# Shaping a nanobody against the toxin HicA

Our target is the toxin HicA from Candidatus Nomurabacteria, or possibly one domain of it. The site we care about combines parts of its helices, neighbouring loops and a little of a strand.

Here is the target: MPKVPNYKQLHSVLTSLGFKIIRQKGSHVQYFNGSICITIPKHSNREVSIGVFLEVLKKLNINKDQFWKI

And here is our starting binder, a nanobody of 118 residues: QVQLQESGGGLVQAGGSLRLSCAASAATYRFYNAGWYRQAPGKERAAAAAADFFGSTTAADSVKGRFTISRDNAKNTVYLQMNSLKPEDTAVYYCAATGFGNRGLRYWGQGTQVTVSS

Co-folded model of the target and the binder:
């Protein structure tokens, strides 16, 4: 039952936490909240890889259950 | 650069109440954890109360039941409602916060004086 977000869900969470897009290079979008940068691939209609999701959780320093409550 | 600004301090009689507010100057910065420390004259700065983004709160034993911390995530603002104030609550109260990500990096406000007279 590991639930993995798609790009739109990641974008929604990051923007609700105050991240802004500061750079887009190719398919990669870079987000910044004043302290840390998070870069994620933008691929329409697809879940990001579990590796990307885990890296986002690590950078936000939250667990998956907290992510889905944002 | 994130700056925190406290407000709401002042002089109050014992048994009275004050409400402290803390807001971040950078509108894009969101607190993961935010709260209040206090430093009485001649003493070390000590934690008073804190709340995380998800509603979990902590408070020092000396203020439990009297101080209530709350957050308005939409306004990026943290409040400390201080009731039943005692002279020993007299201190400079500092807002402190960490953002999502680097929780080792803590931001501090300038402090607001709370003075409780008997």
């Amino acid at each position: 039952m590991p639930k993995v977000p798609n790009y739109k869900q990641l974008h929604s969470v990051l923007t609700s936490l105050g991240f802004k897009i500061i750079r887009q290079k190719g398919s990669h979008v870079q987000y910044f909240n004043g302290s840390i940068c998070i870069t994620i691939p933008k691929h329409s209609n697809r879940e990001v890889s579990i590796g990307v999701f885990l890296e986002v959780l690590k950078k936000l320093n939250i667990n998956k259950d907290q992510f889905w409550k944002i | 650069q994130v700056q925190l600004q406290e407000s709401g301090g002042g002089l109050v009689q014992a048994g009275g109440s004050l409400r402290l507010s803390c807001a971040a100057s950078a509108a894009t910065y969101r607190f993961y954890n935010a709260g209040w420390y206090r430093q009485a004259p001649g003493k070390e700065r000590a934690a008073a109360a804190a709340a995380d983004f998800f509603g979990s709160t902590t408070a020092a034993d000396s203020v439990k039941g009297r101080f209530t911390i709350s957050r308005d995530n939409a306004k990026n603002t943290v409040y400390l409602q201080m009731n039943s104030l005692k002279p020993e609550d007299t201190a400079v109260y500092y807002c402190a916060a960490t953002g999502f990500g680097n929780r080792g990096l803590r931001y501090w406000g300038q402090g607001t004086q709370v003075t409780v007279s008997s």

On the target, the helices supply Leu17, Lys59, Leu60 and Gln66, the strand supplies Lys20, and the loops bring Asn33 through Ile36, Asn61, Ile62 and Ile70. The nanobody meets them with its binding loops, CDR1, CDR2 and CDR3.

Every structure and every shift in binding here comes from computation, and none is confirmed by measurement. Each mutant is built on, and compared with, the best design so far, which I call the template. Substitutions are always in the binder.

## Around target Leu60 and Leu17

We begin in CDR3 with p.Gly101Thr. The glycine shares a backbone hydrogen bond with target Leu60. With threonine, the binder is expected to bind less tightly, so we keep the glycine. No reliable pose emerges, though the branched side chain may fit this loop poorly.

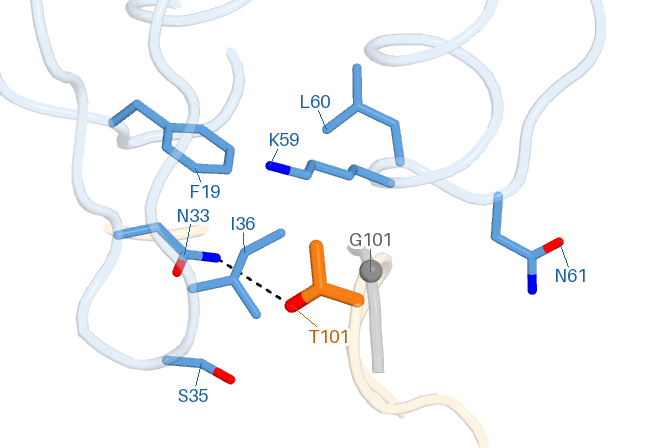
Here p.Gly101Thr appears near target Ser35, Ile36 and Leu60, with the old side chain gray, the new one orange and target residues blue. Here and below, any dashes link polar atoms that lie close in one sampled model; the description keeps to bonds found in a majority of the models.

Next is p.Phe53Tyr in CDR2, where the phenylalanine rests against target Leu17. Predicted affinity improves, and this becomes the template. Tyrosine keeps that contact and also reaches target Ile70, while binder Arg30 gains a backbone hydrogen bond with target Leu17. Retaining the ring probably preserves the hydrophobic fit, with the hydroxyl adding reach.

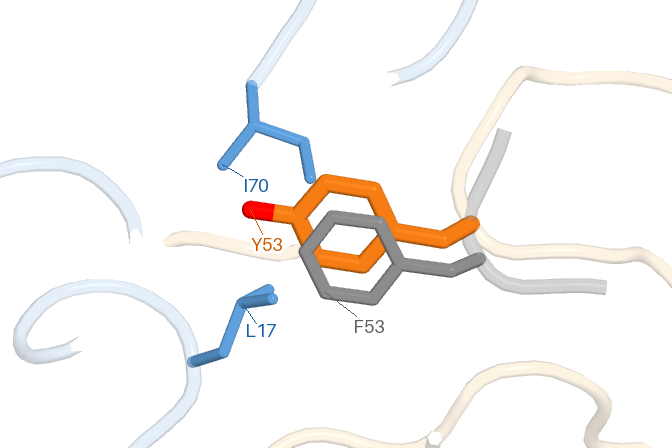
This is p.Phe53Tyr beside target Leu17 and Ile70.

Now take p.Arg103Ile. This CDR3 arginine lies against target Asn61 and hydrogen bonds to the backbones of Leu60 and Asn61. Modelled with the target, the mutant seems a weaker binder, and we leave it. Isoleucine cannot make those bonds and only grazes Asn61. Bonds appear elsewhere, but binder Tyr29, Arg30 and Phe54 lose contacts, so the cost may lie in a wider shift.

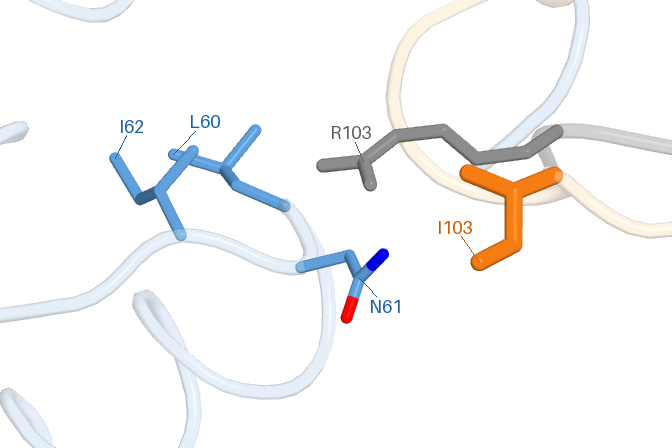
We see p.Arg103Ile with target Leu60, Asn61 and Ile62.

With p.Tyr29Asp + p.Tyr53Trp + p.Asn102Arg, we change all three loops. Tyr29 sits against target Asn33, Tyr53 against Leu17 and Ile70, and Asn102 brushes Ser35 and Ile36. Swap these in and the predicted binding ends up far weaker. Asp29 finds no lasting partner, Trp53 hardly reaches the target, and binder Arg103 loses its hold. Arg102 lands against target Lys58, positive beside positive. Lost packing and repulsion could both contribute.

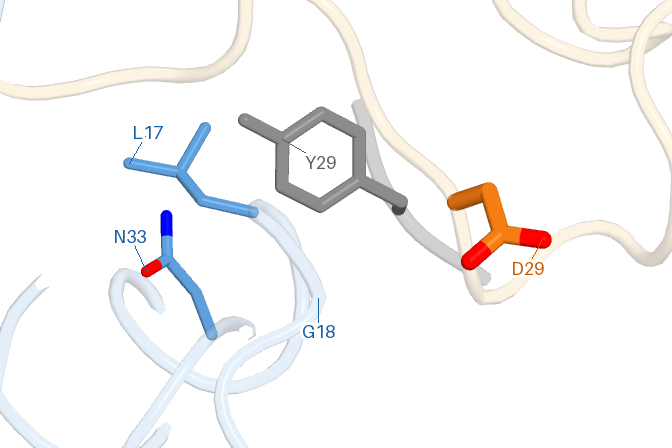
The view shows p.Tyr29Asp with target Leu17, Gly18 and Asn33.

What about p.Gly101Leu, again replacing the glycine bonded to target Leu60? My read of the prediction is a large loss in affinity. The complex has no trustworthy pose to inspect, but I suspect a bulky hydrocarbon is unwelcome here.

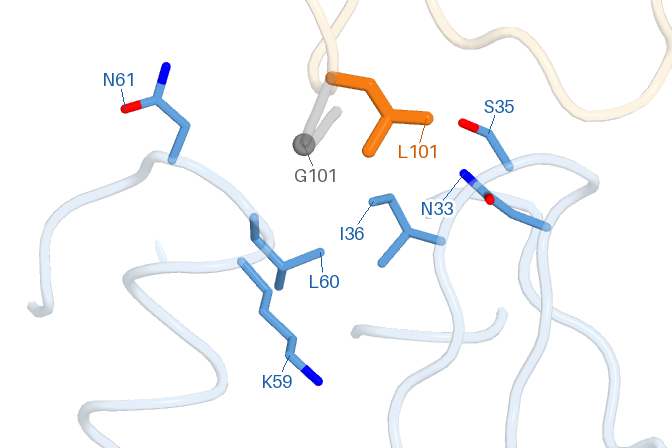
Target Ser35, Ile36 and Leu60 accompany p.Gly101Leu.

Consider p.Asn33Ser + p.Gly99Leu + p.Arg103Gly. The binder's own Asn33 and Gly99 make no steady contact, whereas Arg103 bonds to the target backbone at Leu60 and Asn61. This mutant is predicted to bind about as avidly as the template, which stays. Ser33 and Gly103 have no regular partners, Leu99 skims target Asn33 through Ser35, and the backbone of binder Phe100 gains a hydrogen bond to target Asn33. Either the arginine's bonds are dispensable, or the other changes compensate.

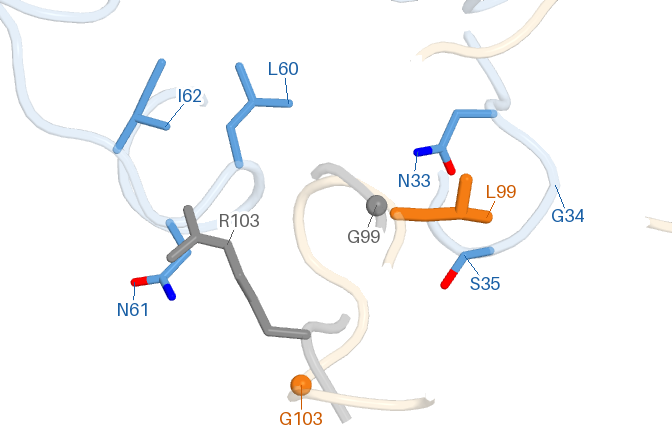
Here are p.Arg103Gly + p.Gly99Leu with target Asn33 through Ser35 and Leu60 through Ile62.

## CDR3 and binder position 32

We turn to p.Phe100Asn. The phenylalanine ring nestles against target Leu17 and Ile62. With asparagine, the binder is expected to bind much less tightly, and it cannot be placed with confidence. A small polar amide is presumably a poor replacement for a ring covering hydrophobic side chains.

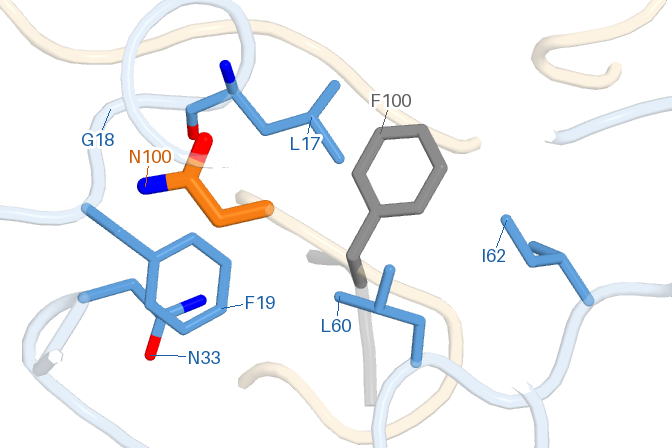
Overlaid on the template's pose, p.Phe100Asn appears with target Leu17, Phe19 and Ile62.

Now we try p.Tyr32Arg + p.Gly99Pro + p.Gly101Asp. Tyr32 just grazes target Gln66, Gly99 has no steady partner, and Gly101 has its backbone bond to target Leu60. Predicted affinity is greatly improved, and all three substitutions enter the template.

Look at how the contacts reorganize. Arg32 hydrogen bonds to the backbone of target Asn61. Pro99 leans on target Ser35, while Asp101 hydrogen bonds to that serine and packs against it and Ile36. Binder Asn102 gains a backbone bond with target Lys59, and the Phe100 backbone bonds to target Asn33, although binder Arg103 gives up its earlier hydrogen bonds. Proline may stiffen the loop in a shape that presents aspartate to the serine hydroxyl, but this mutant alone cannot divide the credit.

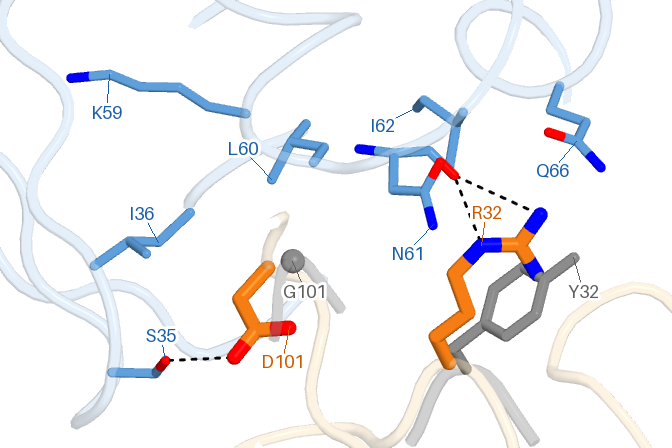
We see p.Gly101Asp + p.Tyr32Arg with target Ser35, Ile36, Asn61 and Gln66.

Next comes p.Tyr53Arg + p.Phe100Tyr + p.Asn102Ser. Tyr53 touches target Leu17, Phe100 covers Leu17 and Ile62, and Asn102 holds Lys59. In the modelled complex, this seems a far weaker binder, without a dependable pose. Bringing a charge and a hydroxyl toward the hydrophobic patch may be responsible, though I cannot exclude the serine.

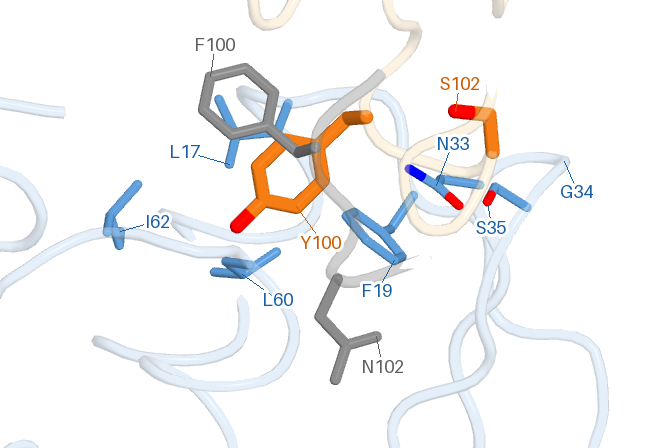
Laid onto the template's pose, p.Phe100Tyr + p.Asn102Ser appear with target Leu17, Ser35 and Ile62.

In p.Pro99Ser + p.Phe100Tyr + p.Asp101Val, we replace the ring on target Leu17 and Ile62 along with its neighbours, which both contact target Ser35. Make these swaps and the binder comes out far weaker in the prediction. Its placement is uncertain. Tyrosine at 100 is a suspect again, but the proline's rigidity and the aspartate's hydrogen bonding group also disappear.

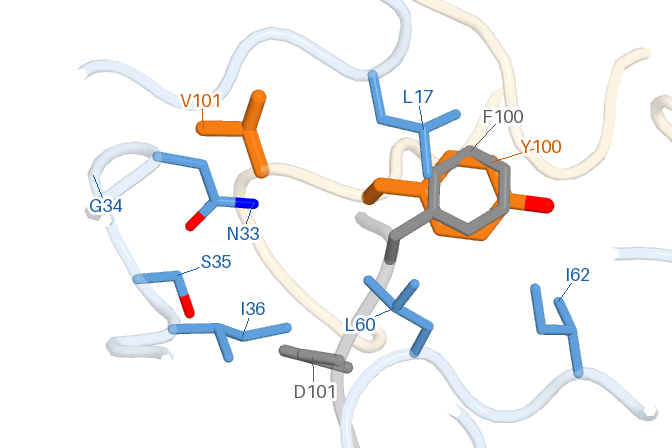
This view has p.Phe100Tyr + p.Asp101Val with target Leu17, Ser35, Ile36 and Ile62.

Then there is p.Arg32Ser + p.Pro99Gly + p.Phe100His. Arg32 bonds to target Asn61, Pro99 rests on Ser35, and Phe100 on Leu17 and Ile62. I read the computed result as a large drop in affinity. No convincing pose is available, but a floppier loop carrying a more polar ring is one plausible cause.

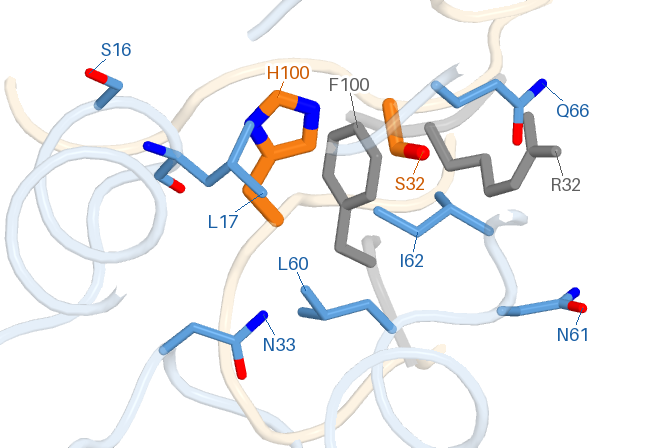
Superimposed on the template's pose, p.Phe100His + p.Arg32Ser are shown with target Leu17, Asn61 and Ile62.

On its own, p.Arg32Val replaces the arginine that reaches the backbone of target Asn61. By prediction, this mutant should bind less avidly than the template, so arginine stays. Valine makes no sustained contact, and binder Phe54 trades target Ile62 for Lys69. Arginine therefore seems to contribute, probably because it is long enough to reach that loop.

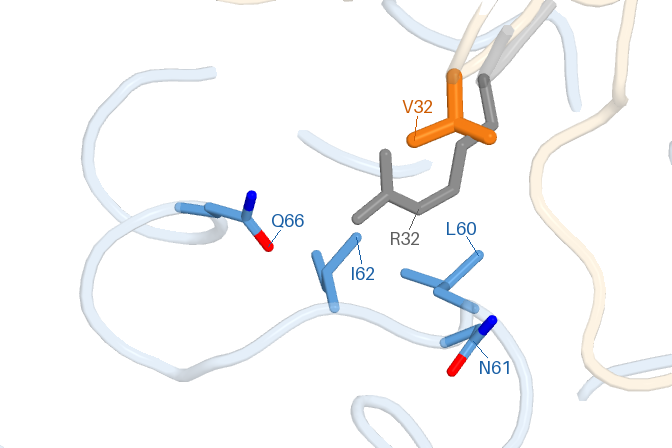
Target Asn61, Ile62 and Gln66 are drawn around p.Arg32Val.

## CDR1 and CDR2

Further along CDR1, we have p.Thr28Glu + p.Tyr29Thr. Thr28 lightly touches target Gly18 and Lys20, and Tyr29 lies across target Gly18, Asn33 and Gly34. With this pair, the binder is expected to bind more tightly, and we carry both forward. Glu28 forms a salt bridge with target Lys20, and Thr29 hydrogen bonds to the backbone of target Asn33. Binder Arg32 now rests against target Asn61 without its hydrogen bond. Matching charges and polar groups likely suits this surface, though either substitution could account for the gain.

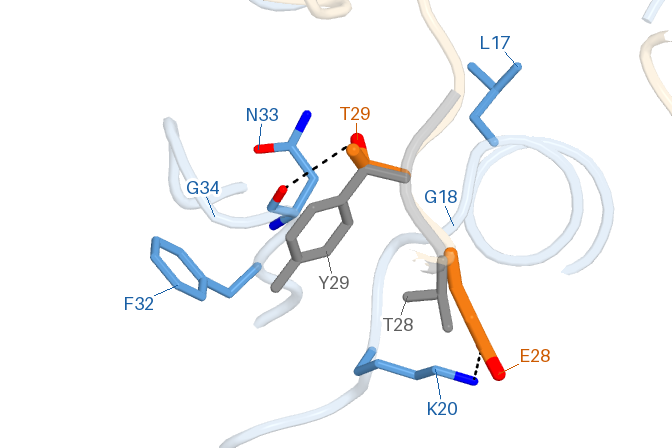
Here are p.Tyr29Thr + p.Thr28Glu with target Gly18, Lys20 and Asn33.

Now consider p.Arg32Tyr + p.Phe54Asp + p.Asn102Asp. Arg32 touches target Asn61, Phe54 spreads over Ile62, Gln66 and Ile70, and Asn102 holds Lys59. Predicted affinity is severely compromised, and the pose is unresolved. Earlier templates dock with tyrosine at 32, so I lean toward blaming the acids, especially the one replacing a ring against isoleucines.

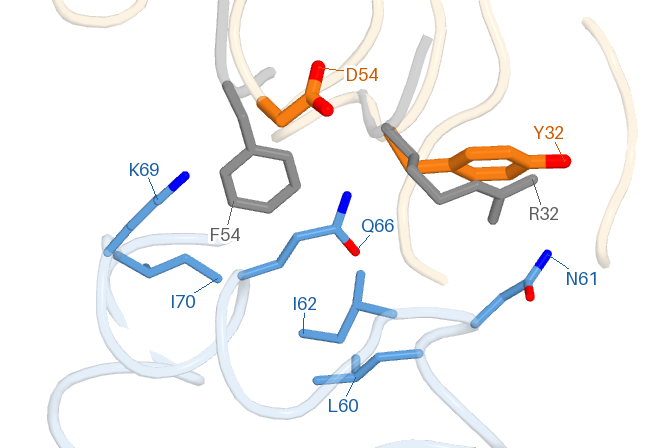
Set onto the template's pose, p.Arg32Tyr + p.Phe54Asp appear with target Asn61, Ile62, Gln66 and Ile70.

With p.Arg32Ser + p.Phe54Ser, we shorten both the arginine on target Asn61 and the ring on Ile62, Gln66 and Ile70. As modelled, this looks like a much weaker binder, with no secure placement. No acid is introduced here, which suggests that losing these large side chains is costly in itself, although Phe54 is not tested alone.

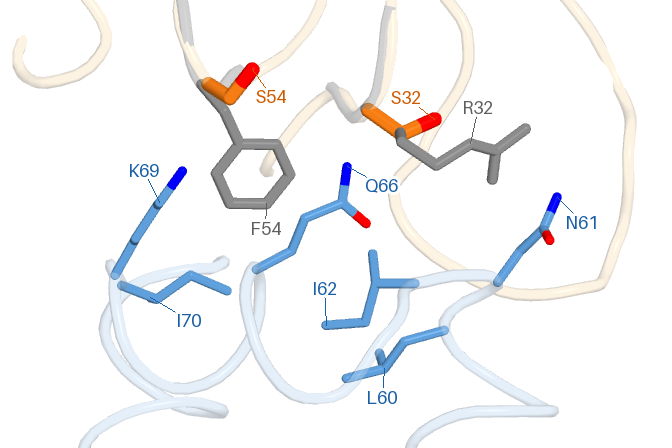
In the template's pose, p.Phe54Ser + p.Arg32Ser are overlaid beside target Asn61, Ile62, Gln66 and Ile70.

## The middle of CDR3

We now take p.Asp101Val by itself. The aspartate hydrogen bonds to target Ser35 and sits against it and Ile36. Put in valine and we end up with a far weaker predicted binder. Valine does pack, on target Ile36 and Leu60, but its side chain cannot hydrogen bond. The binder also loses the Glu28 salt bridge and packing by Asn102 and Arg103, while Arg32 regains its bond. I infer that the polar link to Ser35 helps seat the wider interface.

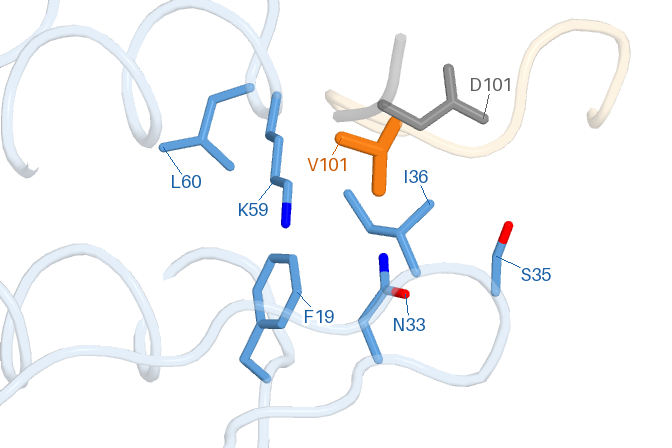
We see p.Asp101Val with target Ser35, Ile36 and Leu60.

And p.Phe100Lys puts lysine in place of the ring on target Leu17 and Ile62. My read on this prediction is a steep loss in affinity. There is no credible pose, but burying a charge among hydrophobic side chains is likely expensive, in keeping with the asparagine result.

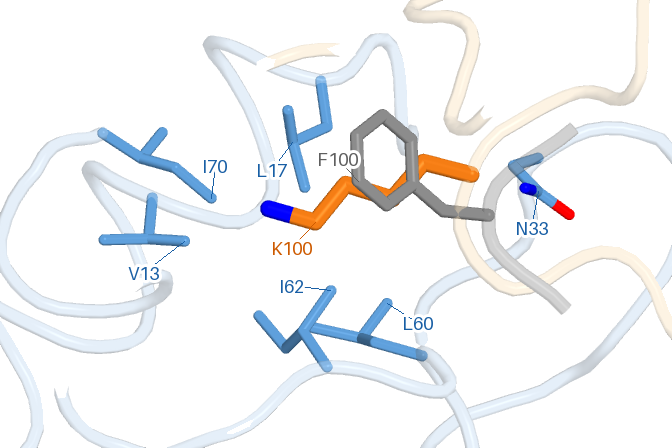
Placed onto the template's pose, p.Phe100Lys appears with target Val13, Leu17 and Ile62.

## The whole interface

The best design carries p.Thr28Glu + p.Tyr29Thr + p.Tyr32Arg + p.Phe53Tyr + p.Gly99Pro + p.Gly101Asp. It is predicted to bind far better than our starting nanobody, with a confidently modelled interface.

Its sequence is: QVQLQESGGGLVQAGGSLRLSCAASAAETRFRNAGWYRQAPGKERAAAAAADYFGSTTAADSVKGRFTISRDNAKNTVYLQMNSLKPEDTAVYYCAATPFDNRGLRYWGQGTQVTVSS

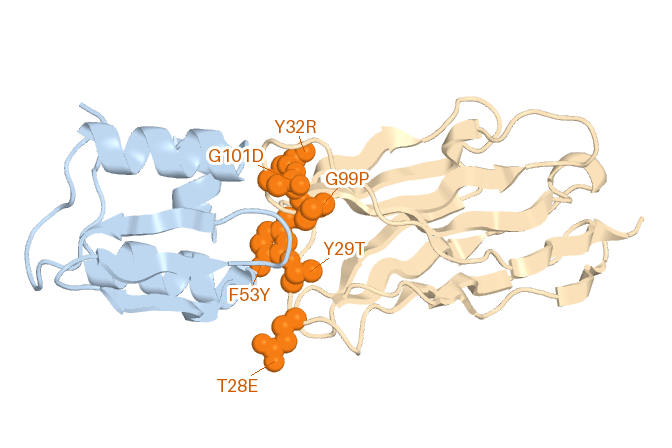
The whole complex shows the target in pale blue and the binder in pale orange, with side chains that differ from the start as orange spheres.

So what does HicA want? The predictions favor aromatic rings over its hydrophobic Leu17, Ile62 and Ile70: phenylalanine at binder positions 100 and 54, and tyrosine at 53. Single substitutions support the choices at 100 and 53, while the case for 54 rests on combinations.

Around those rings, they favor well-matched polar partners. Binder Asp101, accompanied by Pro99, meets target Ser35, and a long arginine at 32 reaches target Asn61. Binder Glu28 and Thr29 together engage target Lys20 and Asn33, while binder Arg30 and Asn102 make backbone bonds with target Leu17 and Lys59.

They argue against polar or charged replacements at binder position 100, aliphatic side chains at 101, and shortening 32. More tentatively, avoid removing the ring at 54 or placing a positive charge at 102, near target Lys58.